Nanobody mutations at an interface with RecO

The target was the DNA repair protein RecO from Paracoccaceae, with this sequence: MLDALGADADWPLMYLRWEMMLLEEIGFGLDLTTCAVTGSREDLAYVSPRSGRAVSRNAAGEWADRLLPLPLCLMGQGGASAGEVADGLRLTGHFLNAWLAPQLGHRPLPEARRRLVELLARAR

The starting nanobody, numbered sequentially like the target, was: QVQLVESGGGVVQPGRSLRLSCAASGFTSSTIAMGWYRQAPGKQRELVASIIISDGSTNYADSVKGRFTISRDNSKNTMYLQMNSLKPEDTAVYYCATYTFSGYDDYNYWGQGTQVTVSS

Predicted structure:
């Protein structure tokens, strides 16, 4: 059952892309086009959890552990492994909790979503 | 804590050069980059040049690439922006900025800005 979710269908990546579109539609779109620190378009590897802006690998340096991983699937590249989609959902989940949930009375994200992220993270 | 003071702005004719300076104090090990931003009337502030403190690597906005050069004098904690072949489109207030991590937050410190006006 779980193997079919990861093997033949792209629905988790499609769901991640839907959450990205949701953030954009409600005015909380992430800025993933250039590095917040340097303005470079190259090697964007992280996202600031505060600002939602991309950060390049060389600018992150030793502070990479304080940043959210930016998976390549959100940069419009290739397919996505389970680990990449899990990283993406952690990214979108962070901003849904930080920016949207307070405007909706601090309701938690659906429990099924948390289970999906955990499942994908284990499948890495 | 971090203080940034810009200087070197002025009024110049197209095709001329200016050199901006940014005197910086209060740096910490958490300051990872410095840069120059500009803001023209009615426009959003944009990053025009940056330099990473640790390795000196630089980046430039496409509109200034080849004309502007950012540099840093390590002995004086001063950053410069050499602006050559100035165009009327370069008219803006230019801001010196740093990018700093503090705990789990990241933020810029800003100078007061210096006006650059390019007109005939």
């Amino acid at each position: 059952m779980l193997d079919a979710l990861g093997a033949d269908a792209d629905w988790p990546l499609m769901y991640l892309r839907w959450e990205m579109m949701l953030l954009e539609e409600i005015g909380f779109g992430l800025d993933l086009t250039t590095c917040a620190v340097t303005g470079s378009r190259e090697d964007l590897a992280y996202v600031s959890p505060r600002s939602g802006r991309a950060v390049s690998r060389n600018a992150a340096g030793e502070w990479a552990d304080r940043l959210l991983p930016l998976p390549l699937c959100l940069m419009g590249q290739g397919g996505a492994s389970a680990g990449e989609v899990a990283d993406g959902l952690r990214l979108t989940g962070h901003f849904l909790n930080a920016w949207l949930a307070p405007q909706l009375g601090h309701r938690p994200l659906p429990e099924a979503r948390r289970r999906l992220v955990e499942l994908l993270a284990r499948a890495r | 804590q971090v203080q940034l003071v810009e200087s070197g702005g002025g009024v110049v004719q197209p095709g001329r050069s200016l050199r901006l300076s940014c005197a910086a104090s209060g740096f910490t090990s958490s300051t990872i980059a410095m840069g120059w931003y500009r803001q023209a009337p009615g426009k959003q502030r944009e990053l025009v040049a940056s330099i990473i403190i640790s390795d000196g690597s630089t980046n430039y906005a496409d509109s200034v690439k080849g004309r502007f050069t950012i540099s840093r004098d390590n002995s004086k904690n001063t950053m410069y922006l050499q602006m050559n072949s100035l165009k009327p489109e370069d008219t803006a207030v230019y801001y010196c900025a740093t990018y700093t991590f503090s705990g789990y937050d990241d933020y810029n410190y800003w100078g007061q800005g210096t006006q650059v006006t390019v007109s005939s």

All structures and binding effects described here were computed, not measured.

The mutation I32V, in the nanobody's CDR1, was predicted to be advantageous. I32 had rested against target V37 and W63, whereas valine, one carbon smaller, only grazed these two and target A59. Lighter contact does not readily explain a gain, although the smaller side chain may have let the surrounding residues settle more comfortably. This mutant became the parent sequence, the best design so far and the basis for further mutations.

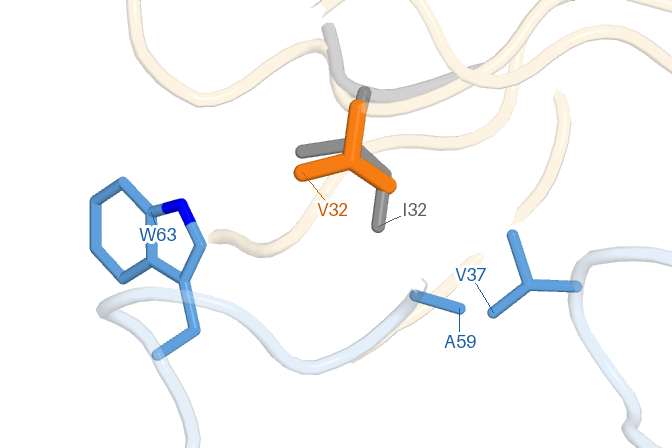
I32V beside target V37, A59 and W63, with the old side chain in gray, the new one in orange and target residues in blue. In every panel, a dashed line is a polar contact in that particular model; only those that persist from model to model count as bonds in the text.

In CDR3, F101Y left computed binding about where it was. Tyrosine lay against target W63 and L67 just as phenylalanine had, and it added a hydrogen bond to the backbone of target A59. A hydroxyl must give up water to make such a bond, which may be why there was no net benefit. The parent sequence kept F101.

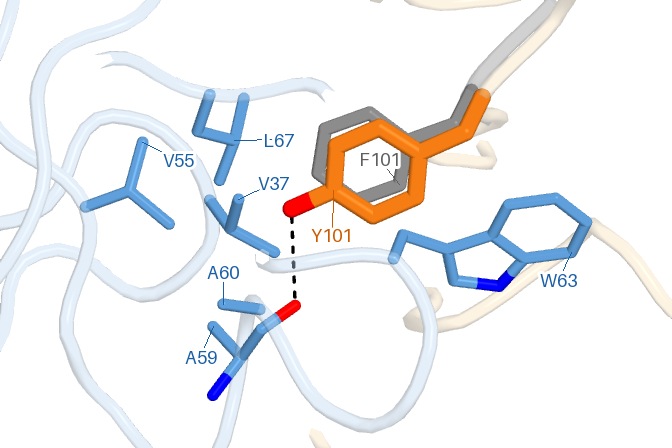
F101Y among target V37, V55, A59, A60, W63 and L67.

The CDR2 mutation D55H was predicted to be tolerated. Aspartate had made only glancing contact with target N58, and histidine formed a hydrogen bond to it. That bond, supplied by a bulkier ring, was not enough to improve the design, so the mutation was not retained.

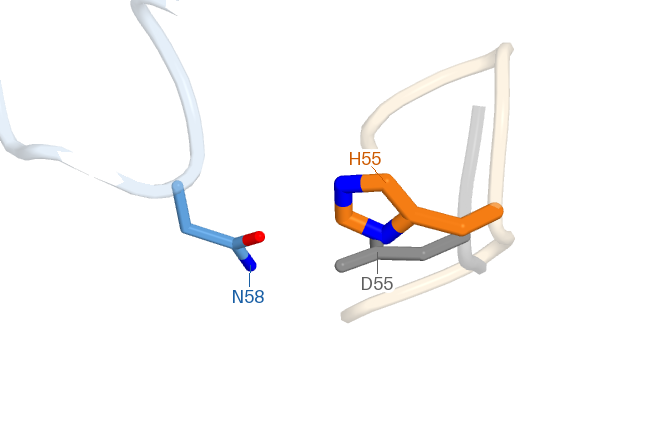
D55H next to target N58.

With F101T in CDR3, computed binding went down sharply. The phenylalanine ring had covered target W63 and L67, but the threonine mutant could not be placed reliably on RecO, leaving no new contacts to inspect. A short, polar side chain presumably could not replace a broad ring on this hydrophobic patch. F101 stayed.

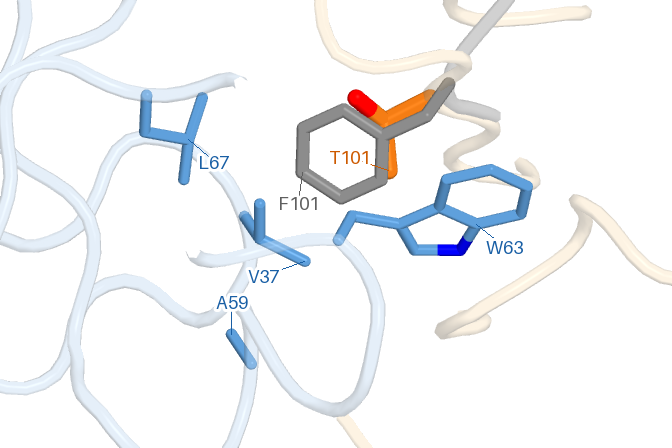
F101T shown with target V37, A59, W63 and L67.

Computed binding went up with D55N in CDR2. Asparagine turned the aspartate's marginal contact with target N58 into a hydrogen bond. Histidine had also bonded to N58 without any gain, so the advantage probably lay in making the bond with a compact, neutral amide, which can both donate and accept hydrogen bonds. D55N joined I32V in the parent sequence.

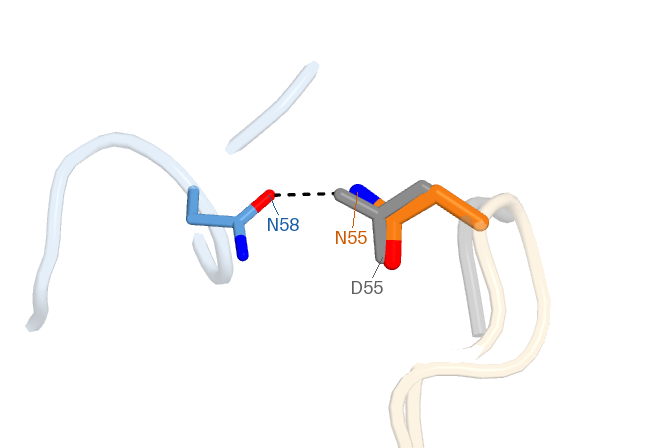
D55N alongside target N58.

The CDR3 mutation Y99V was predicted to be damaging. Tyrosine had spanned target A36 and V37, while valine reached only V37. The shorter side chain seemed to leave part of this nonpolar stretch of loop uncovered, and Y99 was kept.

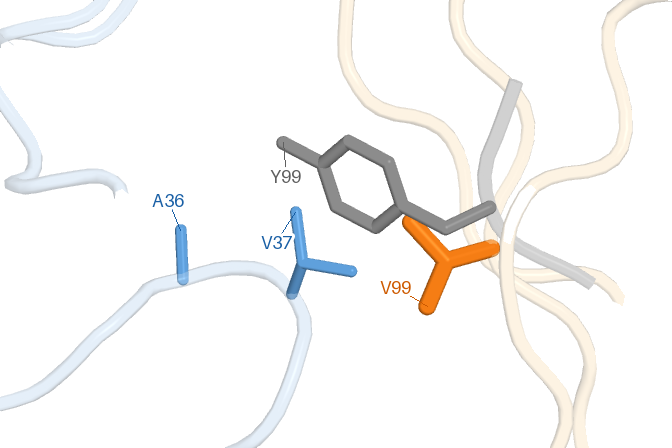
Y99V beside target A36 and V37.

For S102Y, also in CDR3, computed binding went down. Serine had just brushed target R66, and tyrosine found no lasting partner. Elsewhere, nanobody N59 gained packing against target T38 and nanobody F101 against target R66, but nanobody Y99 came away from target A36. The large ring may have shifted the loop while contributing nothing itself. The mutant was set aside.

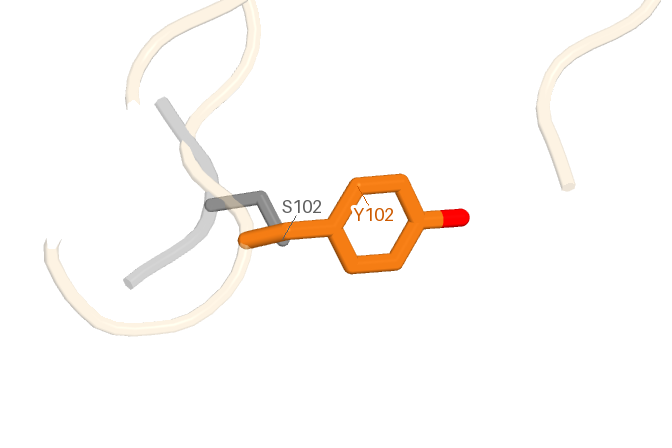
S102Y, with no target residue near enough to be drawn.

In CDR1, S29Y was predicted to be damaging. Tyrosine lay against target W63, which serine had only skimmed, yet nanobody Y99 again lost its contact with target A36. Making room for a ring here may have cost more across the interface than it returned locally, and the parent sequence kept S29.

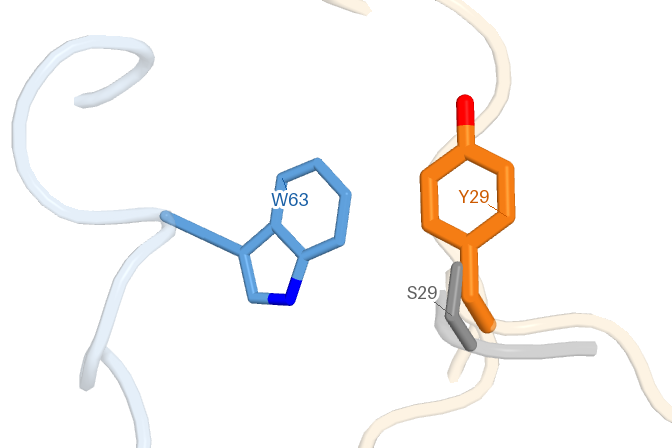
S29Y next to target W63.

The CDR2 mutation S57Q brought computed binding down. Both serine and glutamine formed a hydrogen bond to target N58. With the longer side chain, nanobody N59 gained a hydrogen bond to the backbone of target G39, while nanobody I52 lost its packing against target A59. Keeping the same partner with a longer arm plausibly displaced CDR2. S57 was retained.

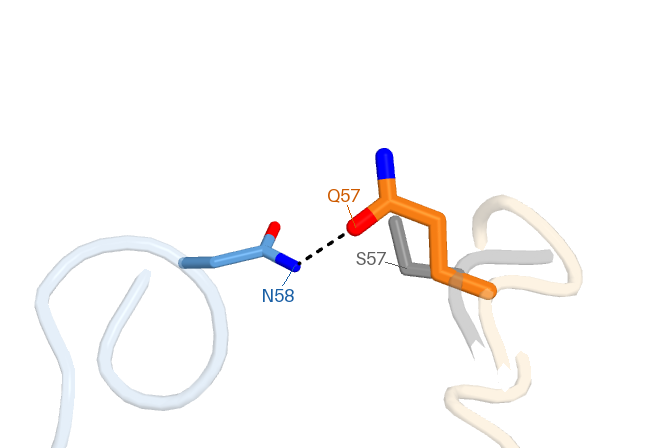
S57Q shown with target N58.

S102D, in CDR3, was predicted to be tolerated. Aspartate made no persistent contact, even with the positively charged target R66 that serine had grazed, and nanobody S30 no longer leaned on target W63. Taken with S102Y, this suggested that position 102 contributed little directly and accepted a small side chain more easily than a large one. The parent sequence was unchanged.

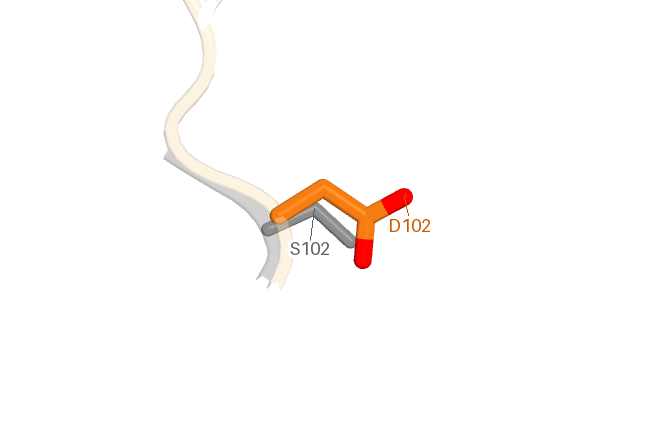
S102D, with no target residue within drawing distance.

Computed binding went down with the CDR3 mutation F101M. Methionine still lay against target W63 and made a backbone hydrogen bond to it, but the contact with target L67 was gone. Also lost were the packing of nanobody S30 against target W63 and the backbone hydrogen bond from nanobody G103 to target R66. With tyrosine tolerated and threonine severely damaging in the predictions, this position appeared to need an aromatic ring, for which a flexible hydrophobic chain was only a partial substitute. F101 remained.

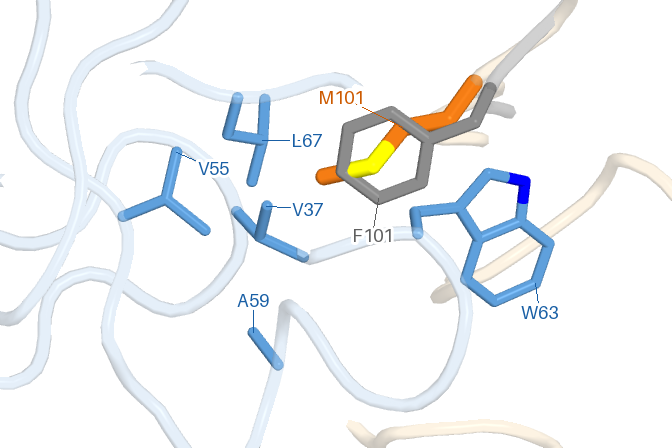
F101M among target V37, V55, A59, W63 and L67.

Y104H, further along CDR3, made no appreciable difference to computed binding. Tyrosine had rested on target R66, whereas histidine had only a faint contact with target R50. The packing against R66 therefore looked dispensable, but with nothing gained, Y104 stayed.

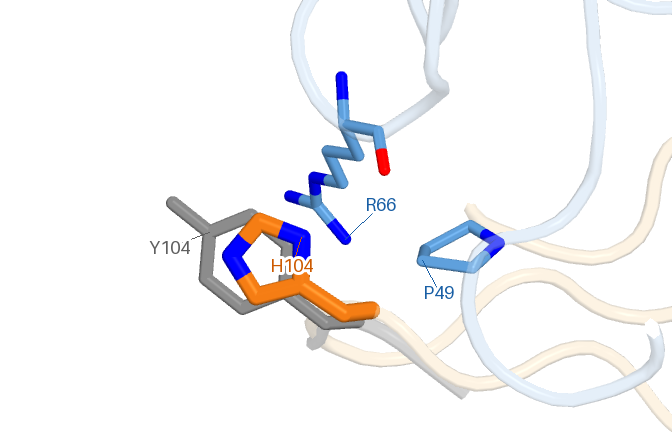
Y104H near target P49 and R66.

The CDR3 mutation D106P was predicted to be damaging. Aspartate had formed a hydrogen bond to target S48, and proline had no stable contact with RecO. The backbone bond from nanobody G103 to target R66 disappeared too. Proline restricts the backbone and lacks an amide hydrogen, so it may have imposed an unsuitable shape on the loop. It was not carried forward.

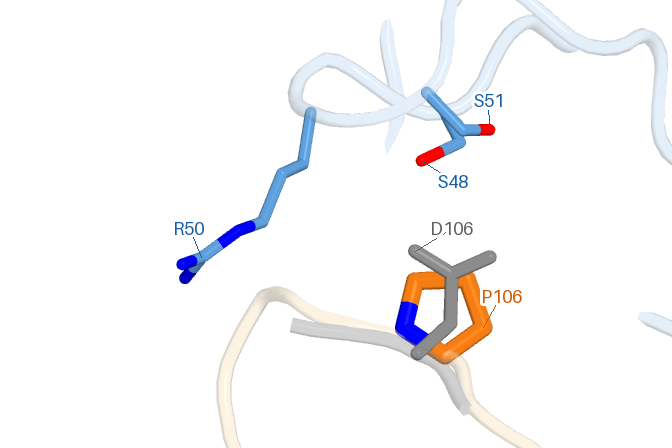
D106P beside target S48, R50 and S51.

With D106S at the same position, computed binding went up. Serine likewise gave up the bond to target S48 and had no regular partner, and nanobody G103 and Y104 both lost their contacts with target R66. In exchange, nanobody F101 extended its packing to target V55 and A60, and nanobody N59 settled against target T38. Since proline and serine both removed the S48 bond, its loss could not explain their opposite outcomes. More likely, a small, unconstrained residue let CDR3 seat F101 more fully. D106S was added to the parent sequence.

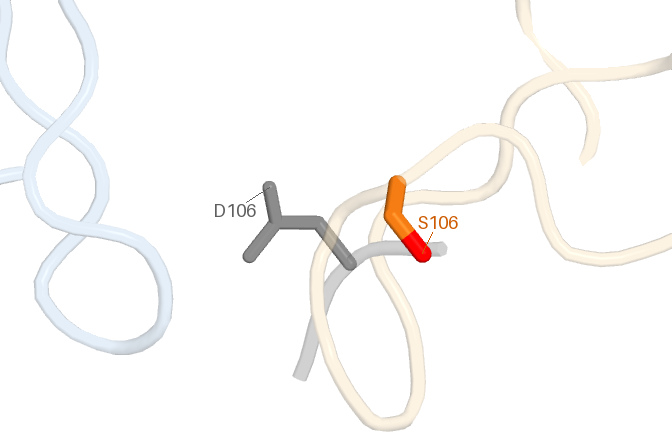
D106S with the old nanobody laid onto the new pose and no target residue close enough to be drawn.

Y107I, at the neighboring CDR3 position, was predicted to be damaging. Tyrosine had both pressed against target V37 and hydrogen-bonded to its backbone, and isoleucine did neither. Nanobody N59 also lost its packing against target T38, nanobody F101 its contact with target V55, and nanobody G103 a backbone hydrogen bond to target R50. The tyrosine's reach and hydroxyl apparently helped to hold the wider interface in place, and it was kept.

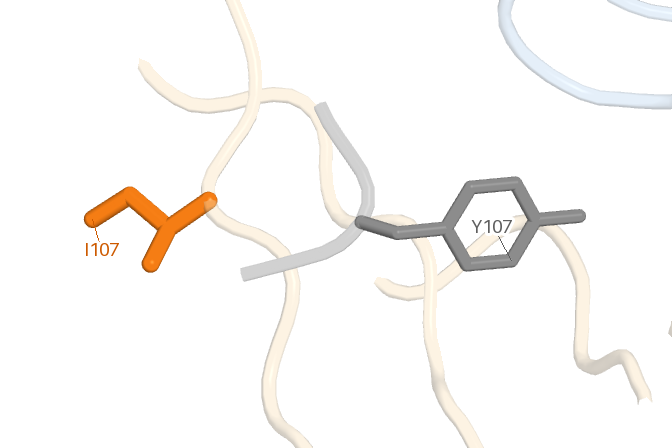
Y107I with the old nanobody superimposed on the new pose and no target residue near enough to appear.

Computed binding went down steeply for I52D in CDR2. Isoleucine had nestled against target T38, N58 and A59, while the aspartate mutant yielded no trustworthy arrangement of the complex. The likely cause was the cost of burying a charge where a hydrophobic side chain had fitted. I52 stayed.

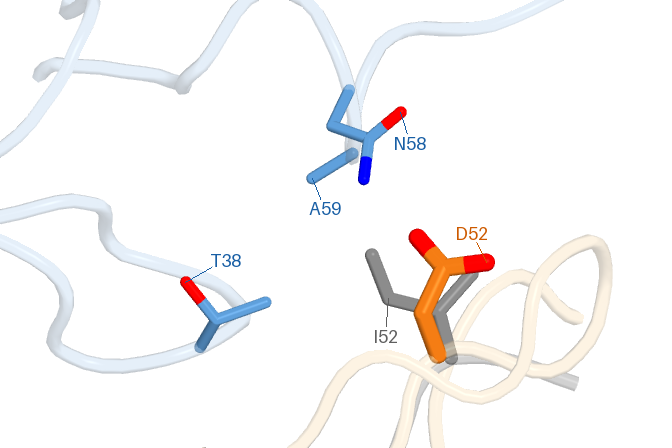
I52D among target T38, N58 and A59.

The CDR2 mutation N55Y was predicted to be severely damaging. Tyrosine lay against target N58 without the hydrogen bond that asparagine had made. Packing was also lost well beyond this loop, between nanobody L47, Y99 and D105 and target T38, A36 and S48, respectively. The ring, larger than the histidine tolerated earlier, may have tilted the nanobody on the target. N55 was retained.

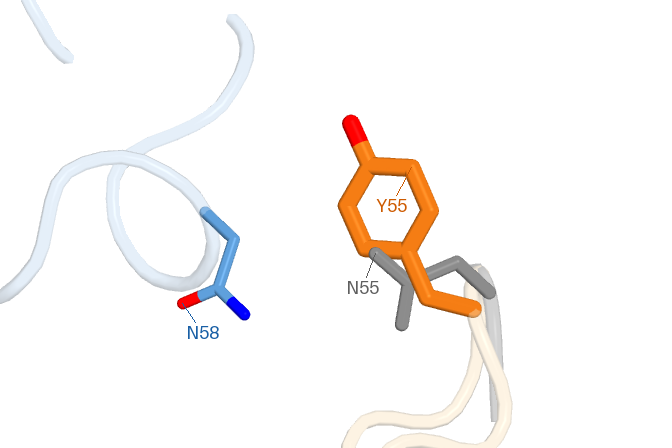
N55Y next to target N58.

The best design overall was I32V/D55N/D106S. Its predicted binding was far better than that of the starting nanobody, although confidence in the modelled interface was only moderate. Its sequence was: QVQLVESGGGVVQPGRSLRLSCAASGFTSSTVAMGWYRQAPGKQRELVASIIISNGSTNYADSVKGRFTISRDNSKNTMYLQMNSLKPEDTAVYYCATYTFSGYDSYNYWGQGTQVTVSS

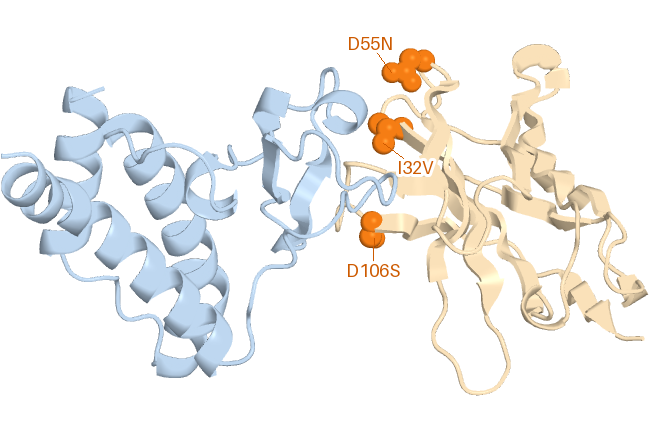
The whole final complex, with RecO in pale blue, the nanobody in pale orange and the side chains of I32V/D55N/D106S as orange spheres.

Taken together, the predictions favored an aromatic ring at nanobody position 101, covering target V55, A60, W63 and L67, and tyrosines at nanobody positions 99 and 107 against the target loop around A36 and V37. On the same loop, target T38 was held by the nanobody's framework L47 and by its S50 and N59, the latter two bonding to the target backbone, though none of these three was varied. Around target N58, the preferred nanobody residues were a hydrophobic I52 and compact, neutral hydrogen-bonding partners, N55 and S57.

Smaller side chains were favored at nanobody positions 32 and 106, valine and serine respectively, even though they made little direct contact. The changes to avoid in the nanobody, by these predictions, were removing the rings at 99, 101 or 107, introducing aspartate at 52 or proline at 106, lengthening 57 to glutamine, and adding the bulk of tyrosine at 29, 55 or 102.